A phenylalanine on a helix of the target, a YolD-like family protein from Virgibacillus, sits amid a hydrophobic patch bordered by polar and charged side chains. The binder addressing that patch was a helical miniprotein of 84 residues. All structures and outcomes here come from computation, and no affinity was measured.

Target sequence: MQDRGTIKWTASTMMMPEQTAMLKKYFAETEHKEKPILDEQQLADINMKLQCALHNDLTVKVKHFKNHDYYHVKGKLKMINSKRCTLQLNDADHTEIAFENLLDVTVL

Starting binder: SIFLKKKYQKLIKQLRKFGDPQALFYLNIFYLNIEDKDAKKLERILDKIEKYLEELEKLPKRDKKVIRKVQKKIIKEFKKFNDD

Predicted complex (target, then binder):
Amino acid sequence: MQDRGTIKWTASTMMMPEQTAMLKKYFAETEHKEKPILDEQQLADINMKLQCALHNDLTVKVKHFKNHDYYHVKGKLKMINSKRCTLQLNDADHTEIAFENLLDVTVL
Amino acid sequence: SIFLKKKYQKLIKQLRKFGDPQALFYLNIFYLNIEDKDAKKLERILDKIEKYLEELEKLPKRDKKVIRKVQKKIIKEFKKFNDD
């Protein structure tokens, strides 16, 4: 292979559709956020705040991991469903969040 | 139940020694929210988890893969609560 200078690299304007899709997927994947590892204190704080908010009918802001990114949802707690291992909120969308995806809870 | 409380307290200590914050979170959530009618079911789950930890302690060598496998098994047991 010869040194093709800029023509071969600038030939990205001539890339086949399959190559273009591969590059787009690569850049999307590099923007993926990692699921953080919570320690015992962070998880205990989340549990405490969930119990407090449930028993006192308080509104919470919940940070959760979804689709390689972080999301927030606000609402009162419908229930802490141990049987499903999920947190259920009384927000407009009736959001259900698996325990494994909980990242933070703030009582508002 | 006094048996469930005693098992819970023992397992908290074992899981802290093992170093599994996720299992501790699940254990605490289940224990705090369990209804009396489901207490025996939870006791059976905790018994299984205790056996996994006891089997792990018997192994002379515990690499990362074995530890992660046990951690996943523990969470899986809590998720089986919906099953009879």

At the start, the binder's second helix laid Phe25, Tyr26 and Ile29 against that phenylalanine, the target's Phe99. Around them, binder Arg16, Asp38 and Lys79 formed salt bridges with target Glu40, Lys83 and Glu100, respectively. Each candidate carried mutations in the binder and was compared with the working design, the best one up to that point.

## Candidate 1: positions 26 and 30

With Tyr26 to Thr and Phe30 to Tyr, predicted affinity decreased sharply. Tyr26 had rested on target Cys85 and Phe99, and Phe30 on target Ser82 and Cys85, but the candidate could not be placed reliably. Threonine may be too short to replace the ring, though the added hydroxyl at 30 could also have mattered.

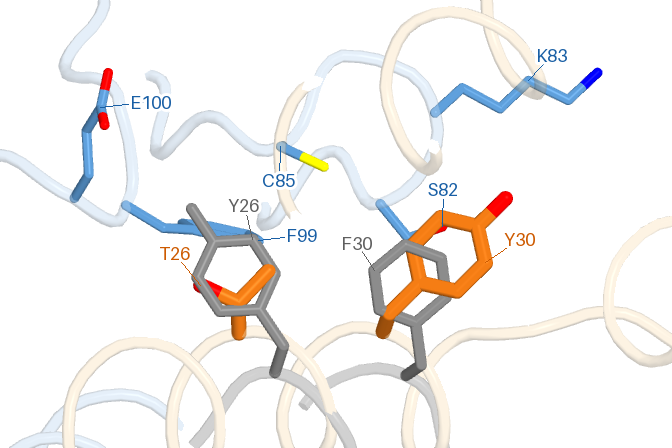
Tyr26 to Thr and Phe30 to Tyr near target Ser82, Cys85 and Phe99, with old side chains gray, new ones orange and target residues blue. The close-ups each come from a single predicted structure, whose polar contacts are dashed; a bond that most other predictions lack is treated as absent in the text.

## Candidate 2: positions 32 and 78

The binder carrying Leu32 to Asn and Phe78 to Met was predicted to underperform the working design badly. Leu32 had leaned on target Gln51, while Phe78 only grazed target Cys85. With no dependable model of the complex, a shortfall in reach at 32 could not be told from disturbed packing around 78.

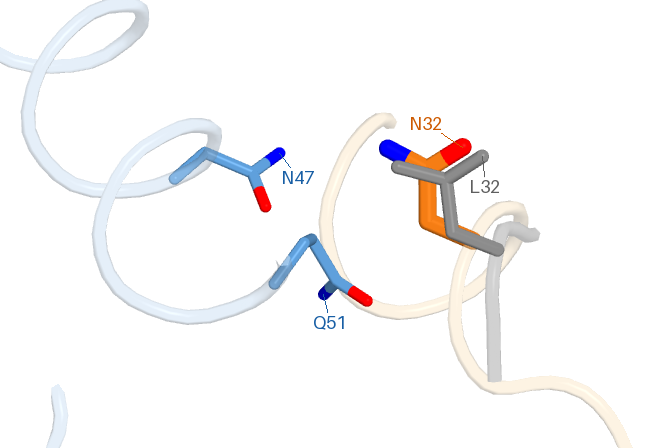
Leu32 to Asn beside target Asn47 and Gln51.

## Candidate 3: positions 37 and 82

For Lys37 to Ser with Asn82 to Ala, computed affinity stayed about level. Serine removed a positive charge near target Lys83, while alanine still touched that lysine but lost asparagine's hydrogen bond to its backbone. The effects may have cancelled, or both been small. Neither mutation was kept.

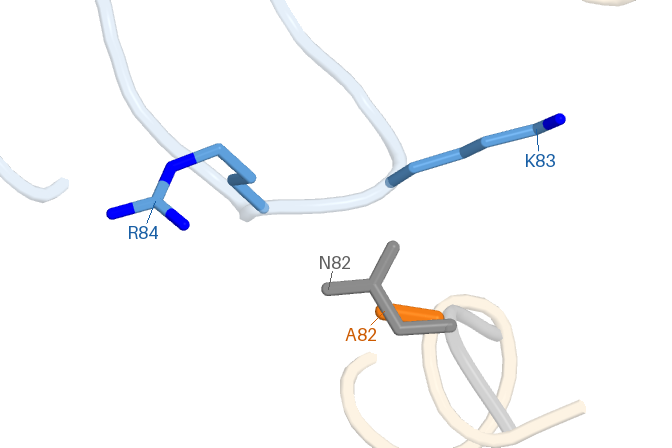
Asn82 to Ala near target Lys83 and Arg84.

## Candidate 4: positions 21, 25, 28 and 30

With Pro21 to Ile, Phe25 to Ile, Asn28 to Tyr and Phe30 to Asp, the interface was predicted to bind far worse. No credible pose emerged. Phe25 had spanned target Leu43, Ile46, Asn47, Phe99 and Leu102, a surface isoleucine would struggle to cover. Yet the candidate also put a charge near target Cys85, replaced the proline against target Asp39 and Glu40, and added bulk by target Asn47, so the cause remained open.

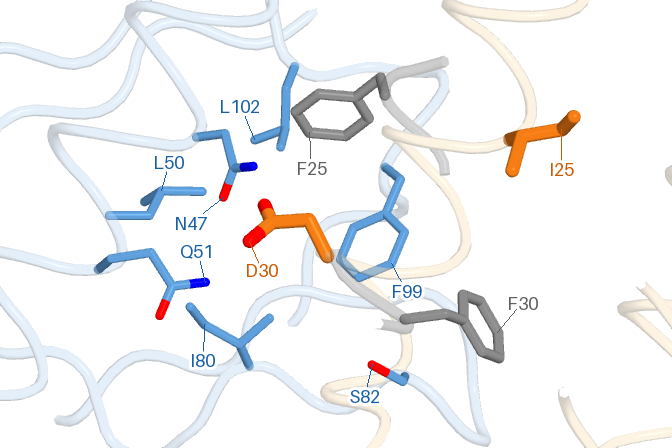
Phe25 to Ile and Phe30 to Asp, overlaid on the earlier pose near target Ser82, Phe99 and Leu102.

## Candidate 5: positions 32 and 38

On combining Leu32 to Ala with Asp38 to Ser, predicted affinity decreased steeply. The binding arrangement became uncertain. Alanine offers little to pack against target Gln51, and serine cannot form a salt bridge with target Lys83, so either loss might have been responsible.

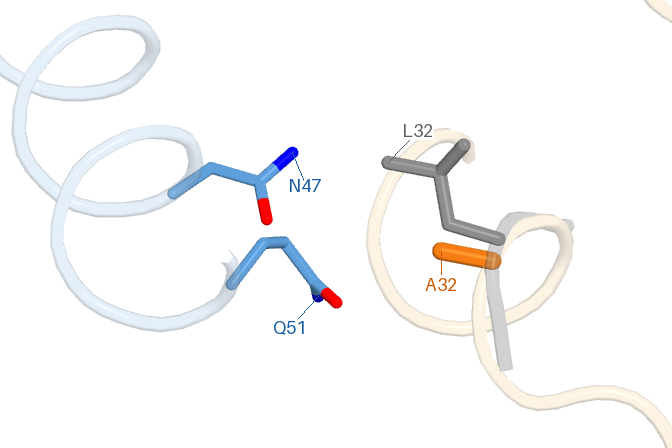
Leu32 to Ala beside target Asn47 and Gln51.

## Candidate 6: position 81

The binder carrying Phe81 to Trp outperformed the working design in predicted binding. Both rings, on a loop near the binder's end, lay against target Lys83, while neighbouring binder Asn82 stopped packing there. The larger indole may cover lysine's hydrocarbon stem better, although the contacts alone did not explain the gain. This became the working design.

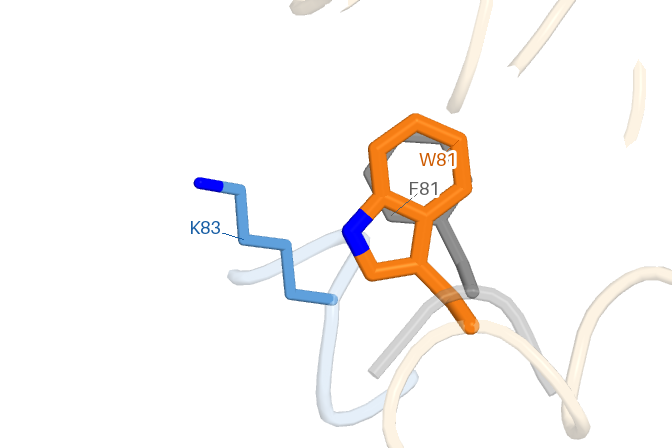
Phe81 to Trp beside target Lys83.

## Candidate 7: position 26

For Tyr26 to Met, computed affinity fell a long way. Methionine still reached target Cys85 and Phe99, but binder Phe25 lost touch with target Ile46. As a lone mutation, this suggested that hydrophobic contact is not enough here: the flat, rigid ring probably helps seat the whole helix.

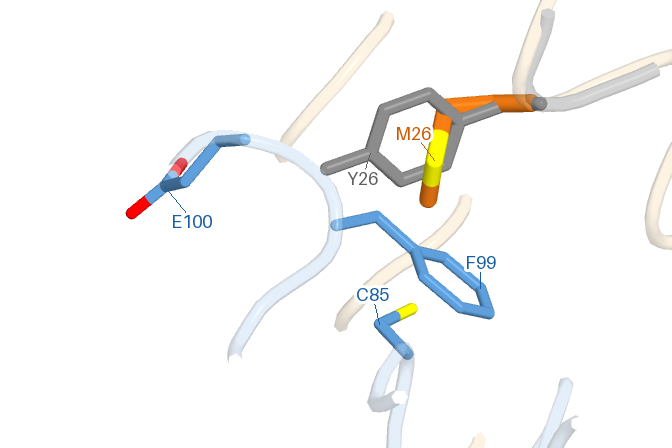
Tyr26 to Met near target Cys85, Phe99 and Glu100.

## Candidate 8: positions 30 and 32

With Phe30 to Ile and Leu32 to Gln, the interface was predicted to bind better. Gln32 kept the packing on target Gln51 and added hydrogen bonds to it and to target Asn47, as a long amide can and leucine cannot. Ile30 let go of target Cys85 but stayed on target Ser82, now hydrogen bonding to it through its own backbone. Binder Tyr26 also gained a hydrogen bond to the backbone of target Glu100. The mutations shared the credit, and both were carried forward.

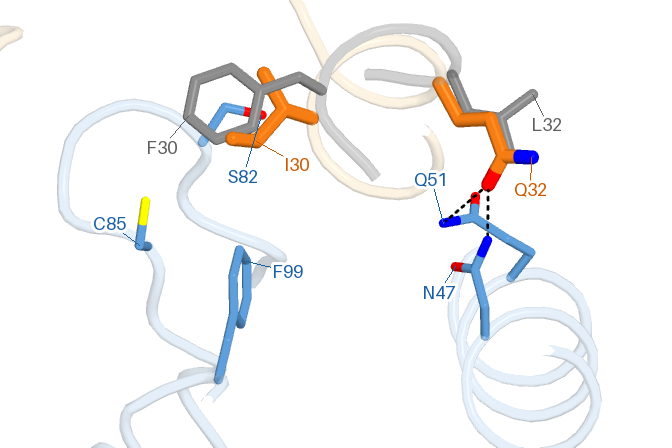
Phe30 to Ile and Leu32 to Gln near target Asn47, Gln51, Ser82 and Cys85.

## Candidate 9: positions 25 and 32

With Phe25 to Leu and Gln32 to Ser, predicted affinity decreased greatly. The model no longer settled on a convincing complex. Leucine is smaller than the ring that filled the hydrophobic patch, and serine is probably too short to bridge target Asn47 and Gln51.

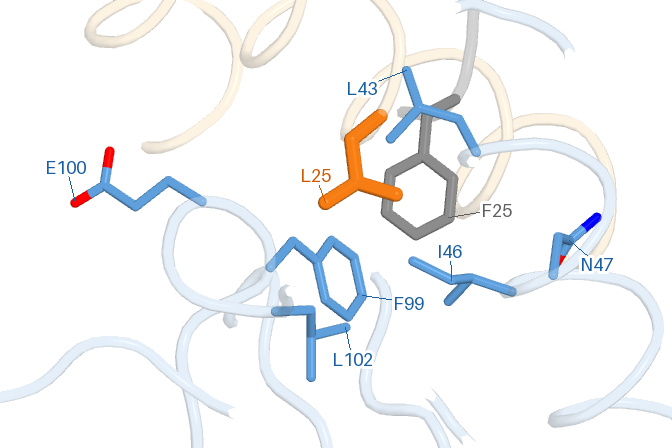
Phe25 to Leu near target Leu43, Ile46, Phe99 and Leu102.

## Candidate 10: positions 21, 26, 29 and 30

The binder carrying Pro21 to Gly, Tyr26 to Leu, Ile29 to Leu and Ile30 to Val was predicted to trail the working design by a wide margin. Its placement was unresolved. Losing Tyr26's ring and hydrogen bonds to target Glu100 was a likely cause, given the methionine result, but glycine could also have loosened the helix. The conservative changes at 29 and 30 could not be judged separately.

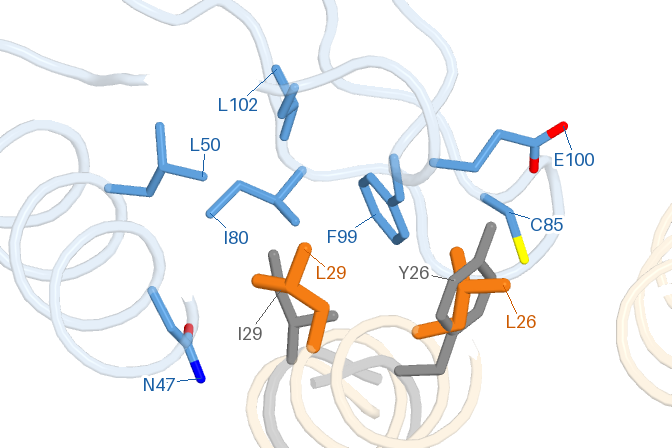
Tyr26 to Leu and Ile29 to Leu near target Ile80, Phe99 and Glu100.

## Candidate 11: positions 32 and 38

For Gln32 to Phe with Asp38 to Asn, computed affinity fell sharply. No trustworthy pose remained. Phenylalanine cannot reproduce the hydrogen bonds to target Asn47 and Gln51, and asparagine keeps aspartate's shape without the charge that attracted target Lys83. Either could account for the drop.

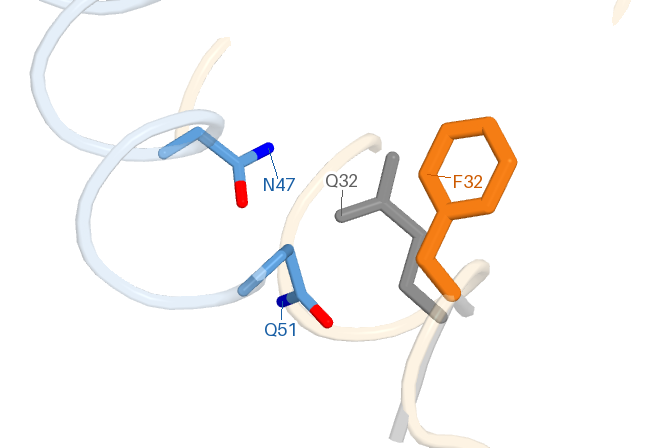
Gln32 to Phe beside target Asn47 and Gln51.

## Candidate 12: positions 30 and 32

With Ile30 to Thr and Gln32 to Glu, the interface was predicted to bind worse. Thr30 still touched target Ser82 but lost the backbone hydrogen bond, whereas Glu32 preserved the contacts with target Asn47 and Gln51. That pointed toward position 30, though the new charge at 32 may have carried a cost too.

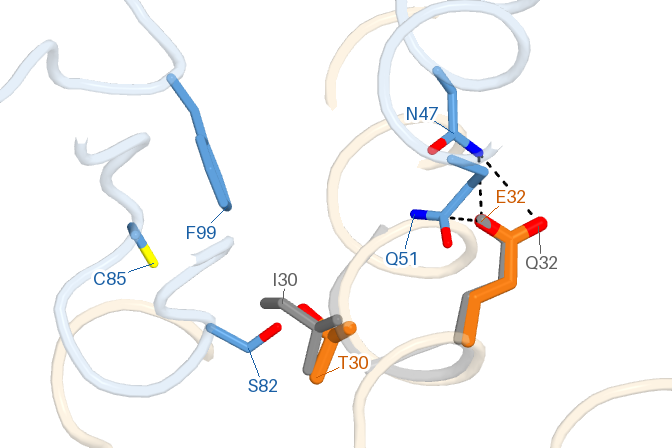
Ile30 to Thr and Gln32 to Glu near target Asn47, Gln51 and Ser82.

## Candidate 13: positions 5, 22, 29 and 82

With Lys5 to Met, Gln22 to Leu, Ile29 to Leu and Asn82 to Pro, predicted affinity increased. Gln22 had only brushed target Leu43, whereas Leu22 packed on target Glu100. Leu29 kept isoleucine's target partners, Asn47, Ile80 and Phe99, and positions 5 and 82 made no lasting contact before or after.

Elsewhere, binder Ile30 reached target Cys85, and binder Tyr26 traded its bond to the backbone of target Glu100 for packing on that residue. Binder Lys41 replaced Lys37 as the like charge near target Lys83. Closer packing may explain the gain, but no single mutation could be credited. All four entered the working design.

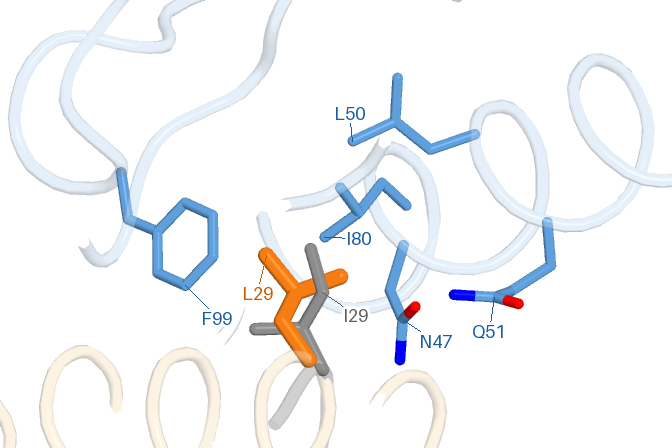
Ile29 to Leu near target Asn47, Ile80 and Phe99.

## Candidate 14: position 2

The binder carrying Ile2 to Leu roughly matched the working design in predicted binding. Neither side chain, at the start of the first helix, engaged the target, which probably explains the indifference. Ile2 stayed.

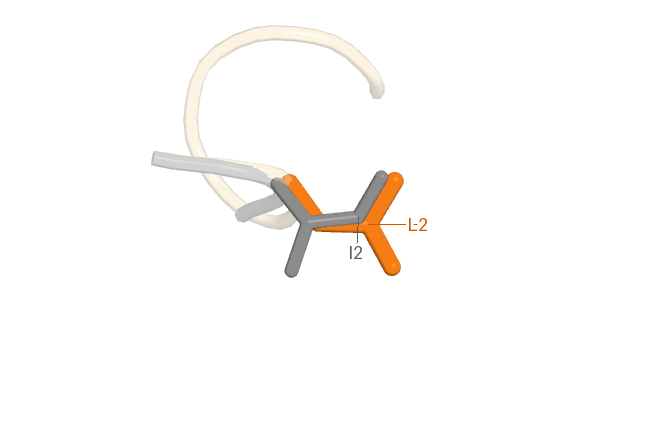
Ile2 to Leu, with no target residue close enough to draw.

## Candidate 15: positions 29 and 34

For Leu29 to Tyr with Ile34 to Met, computed affinity fell heavily. Tyr29 kept leucine's packing and added hydrogen bonds to target Asn47, Gln51 and Ser82, while Met34 gave up a marginal contact with Ser82. Binder Asn33 and Glu35 also gained contacts, with target Ser82 and Lys83 respectively. However, binder Tyr26 lost its hydrogen bond to target Glu100, and binder Ile30 left target Ser82. The larger ring may have shifted the helix, so that new contacts came at the expense of better ones.

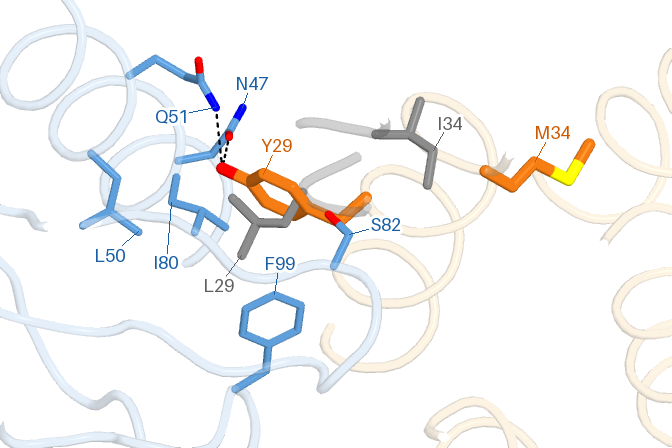
Leu29 to Tyr and Ile34 to Met near target Asn47, Gln51, Ile80 and Ser82.

## Candidate 16: positions 16 and 33

With Arg16 to Val and Asn33 to Leu, the interface was predicted to bind far worse. The model could not position this binder with confidence. Valine cannot pair with target Glu40, and leucine may have disturbed the spot where Asn33 touched target Ile80 and its backbone bonded to target Ser82.

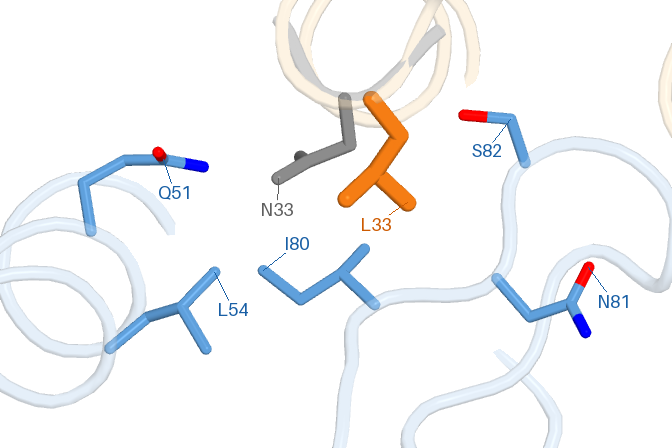
Asn33 to Leu, overlaid on the earlier pose near target Ile80 and Ser82.

## Candidate 17: positions 24, 30, 34 and 38

With Leu24 to Gly, Ile30 to Arg, Ile34 to Asn and Asp38 to Val, predicted affinity decreased drastically. No clear pose survived. Glycine removed the side chain resting on target Glu40, and valine the charge paired with target Lys83. Arginine brought bulk and charge toward target Ser82 and Cys85, and position 34 turned polar nearby. Their separate effects were unknown.

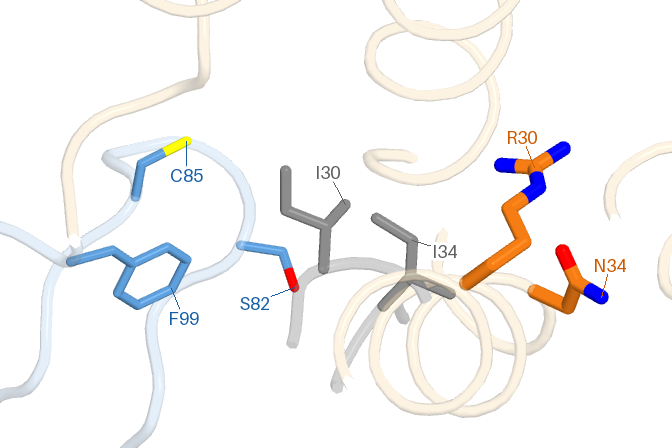
Ile30 to Arg and Ile34 to Asn, overlaid on the earlier pose near target Ser82, Cys85 and Phe99.

## Candidate 18: positions 24 and 29

The binder carrying Leu24 to Phe and Leu29 to Phe was predicted to underperform the working design severely. Its docking was ambiguous. As with tyrosine, a ring at 29 may have been too large for the space by target Ile80 and Phe99, though crowding by Phe24 at target Glu40 was also possible.

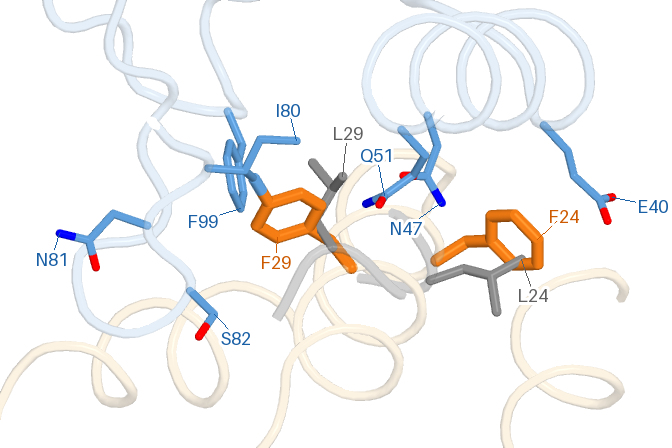
Leu24 to Phe and Leu29 to Phe near target Glu40, Ile80 and Phe99.

## Candidate 19: position 39

For Ala39 to Gln, computed affinity stayed essentially level. This third-helix position made no stable contact with the target in either form, and alanine was retained.

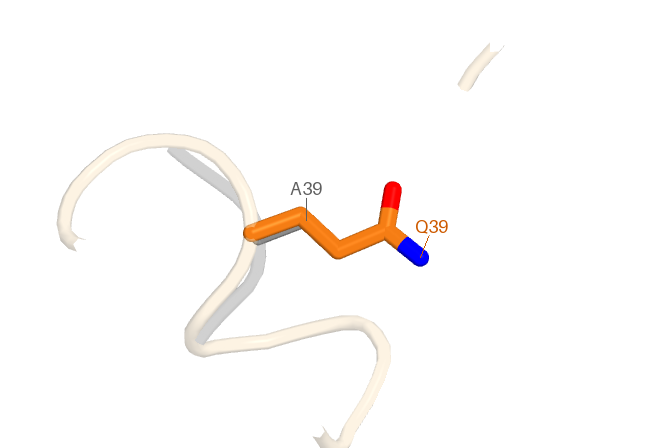
Ala39 to Gln, with no target residue near enough to draw.

## The final design and the target's preferences

Candidate 13 was the best overall, with a confidently modelled interface and predicted binding far better than the start. It carried Lys5 to Met, Gln22 to Leu, Ile29 to Leu, Phe30 to Ile, Leu32 to Gln, Phe81 to Trp and Asn82 to Pro.

Final binder: SIFLMKKYQKLIKQLRKFGDPLALFYLNLIYQNIEDKDAKKLERILDKIEKYLEELEKLPKRDKKVIRKVQKKIIKEFKKWPDD

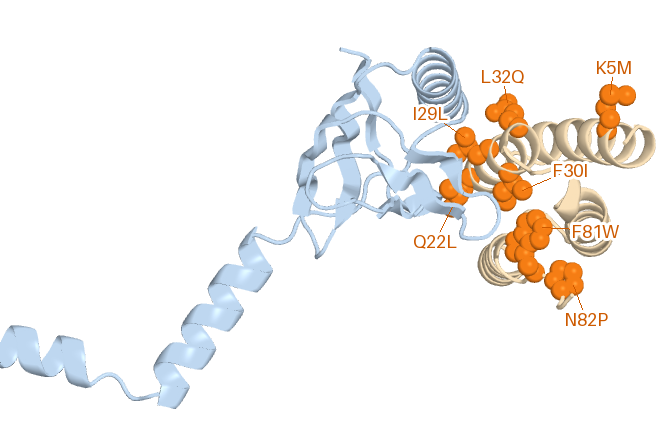
The final complex, with the target pale blue, the binder pale orange and side chains that differ from the start as orange spheres.

The predictions favor a binder whose second helix presents aromatic rings at 25 and 26 and medium-sized aliphatic side chains at 29 and 30 to the patch around target Phe99, with Leu22 against target Glu100. At the rim, they favor glutamine at 32 for target Asn47 and Gln51, and tryptophan at 81 against target Lys83. They also support keeping binder Arg16 and Asp38 opposite target Glu40 and Lys83.

Only Tyr26 and Trp81 among these were tested by single mutations, so the other preferences are more tentative. The predictions argue against removing the rings at 25 or 26, adding one at 29, making 30 polar or charged, shortening 32, or neutralizing those flanking charges.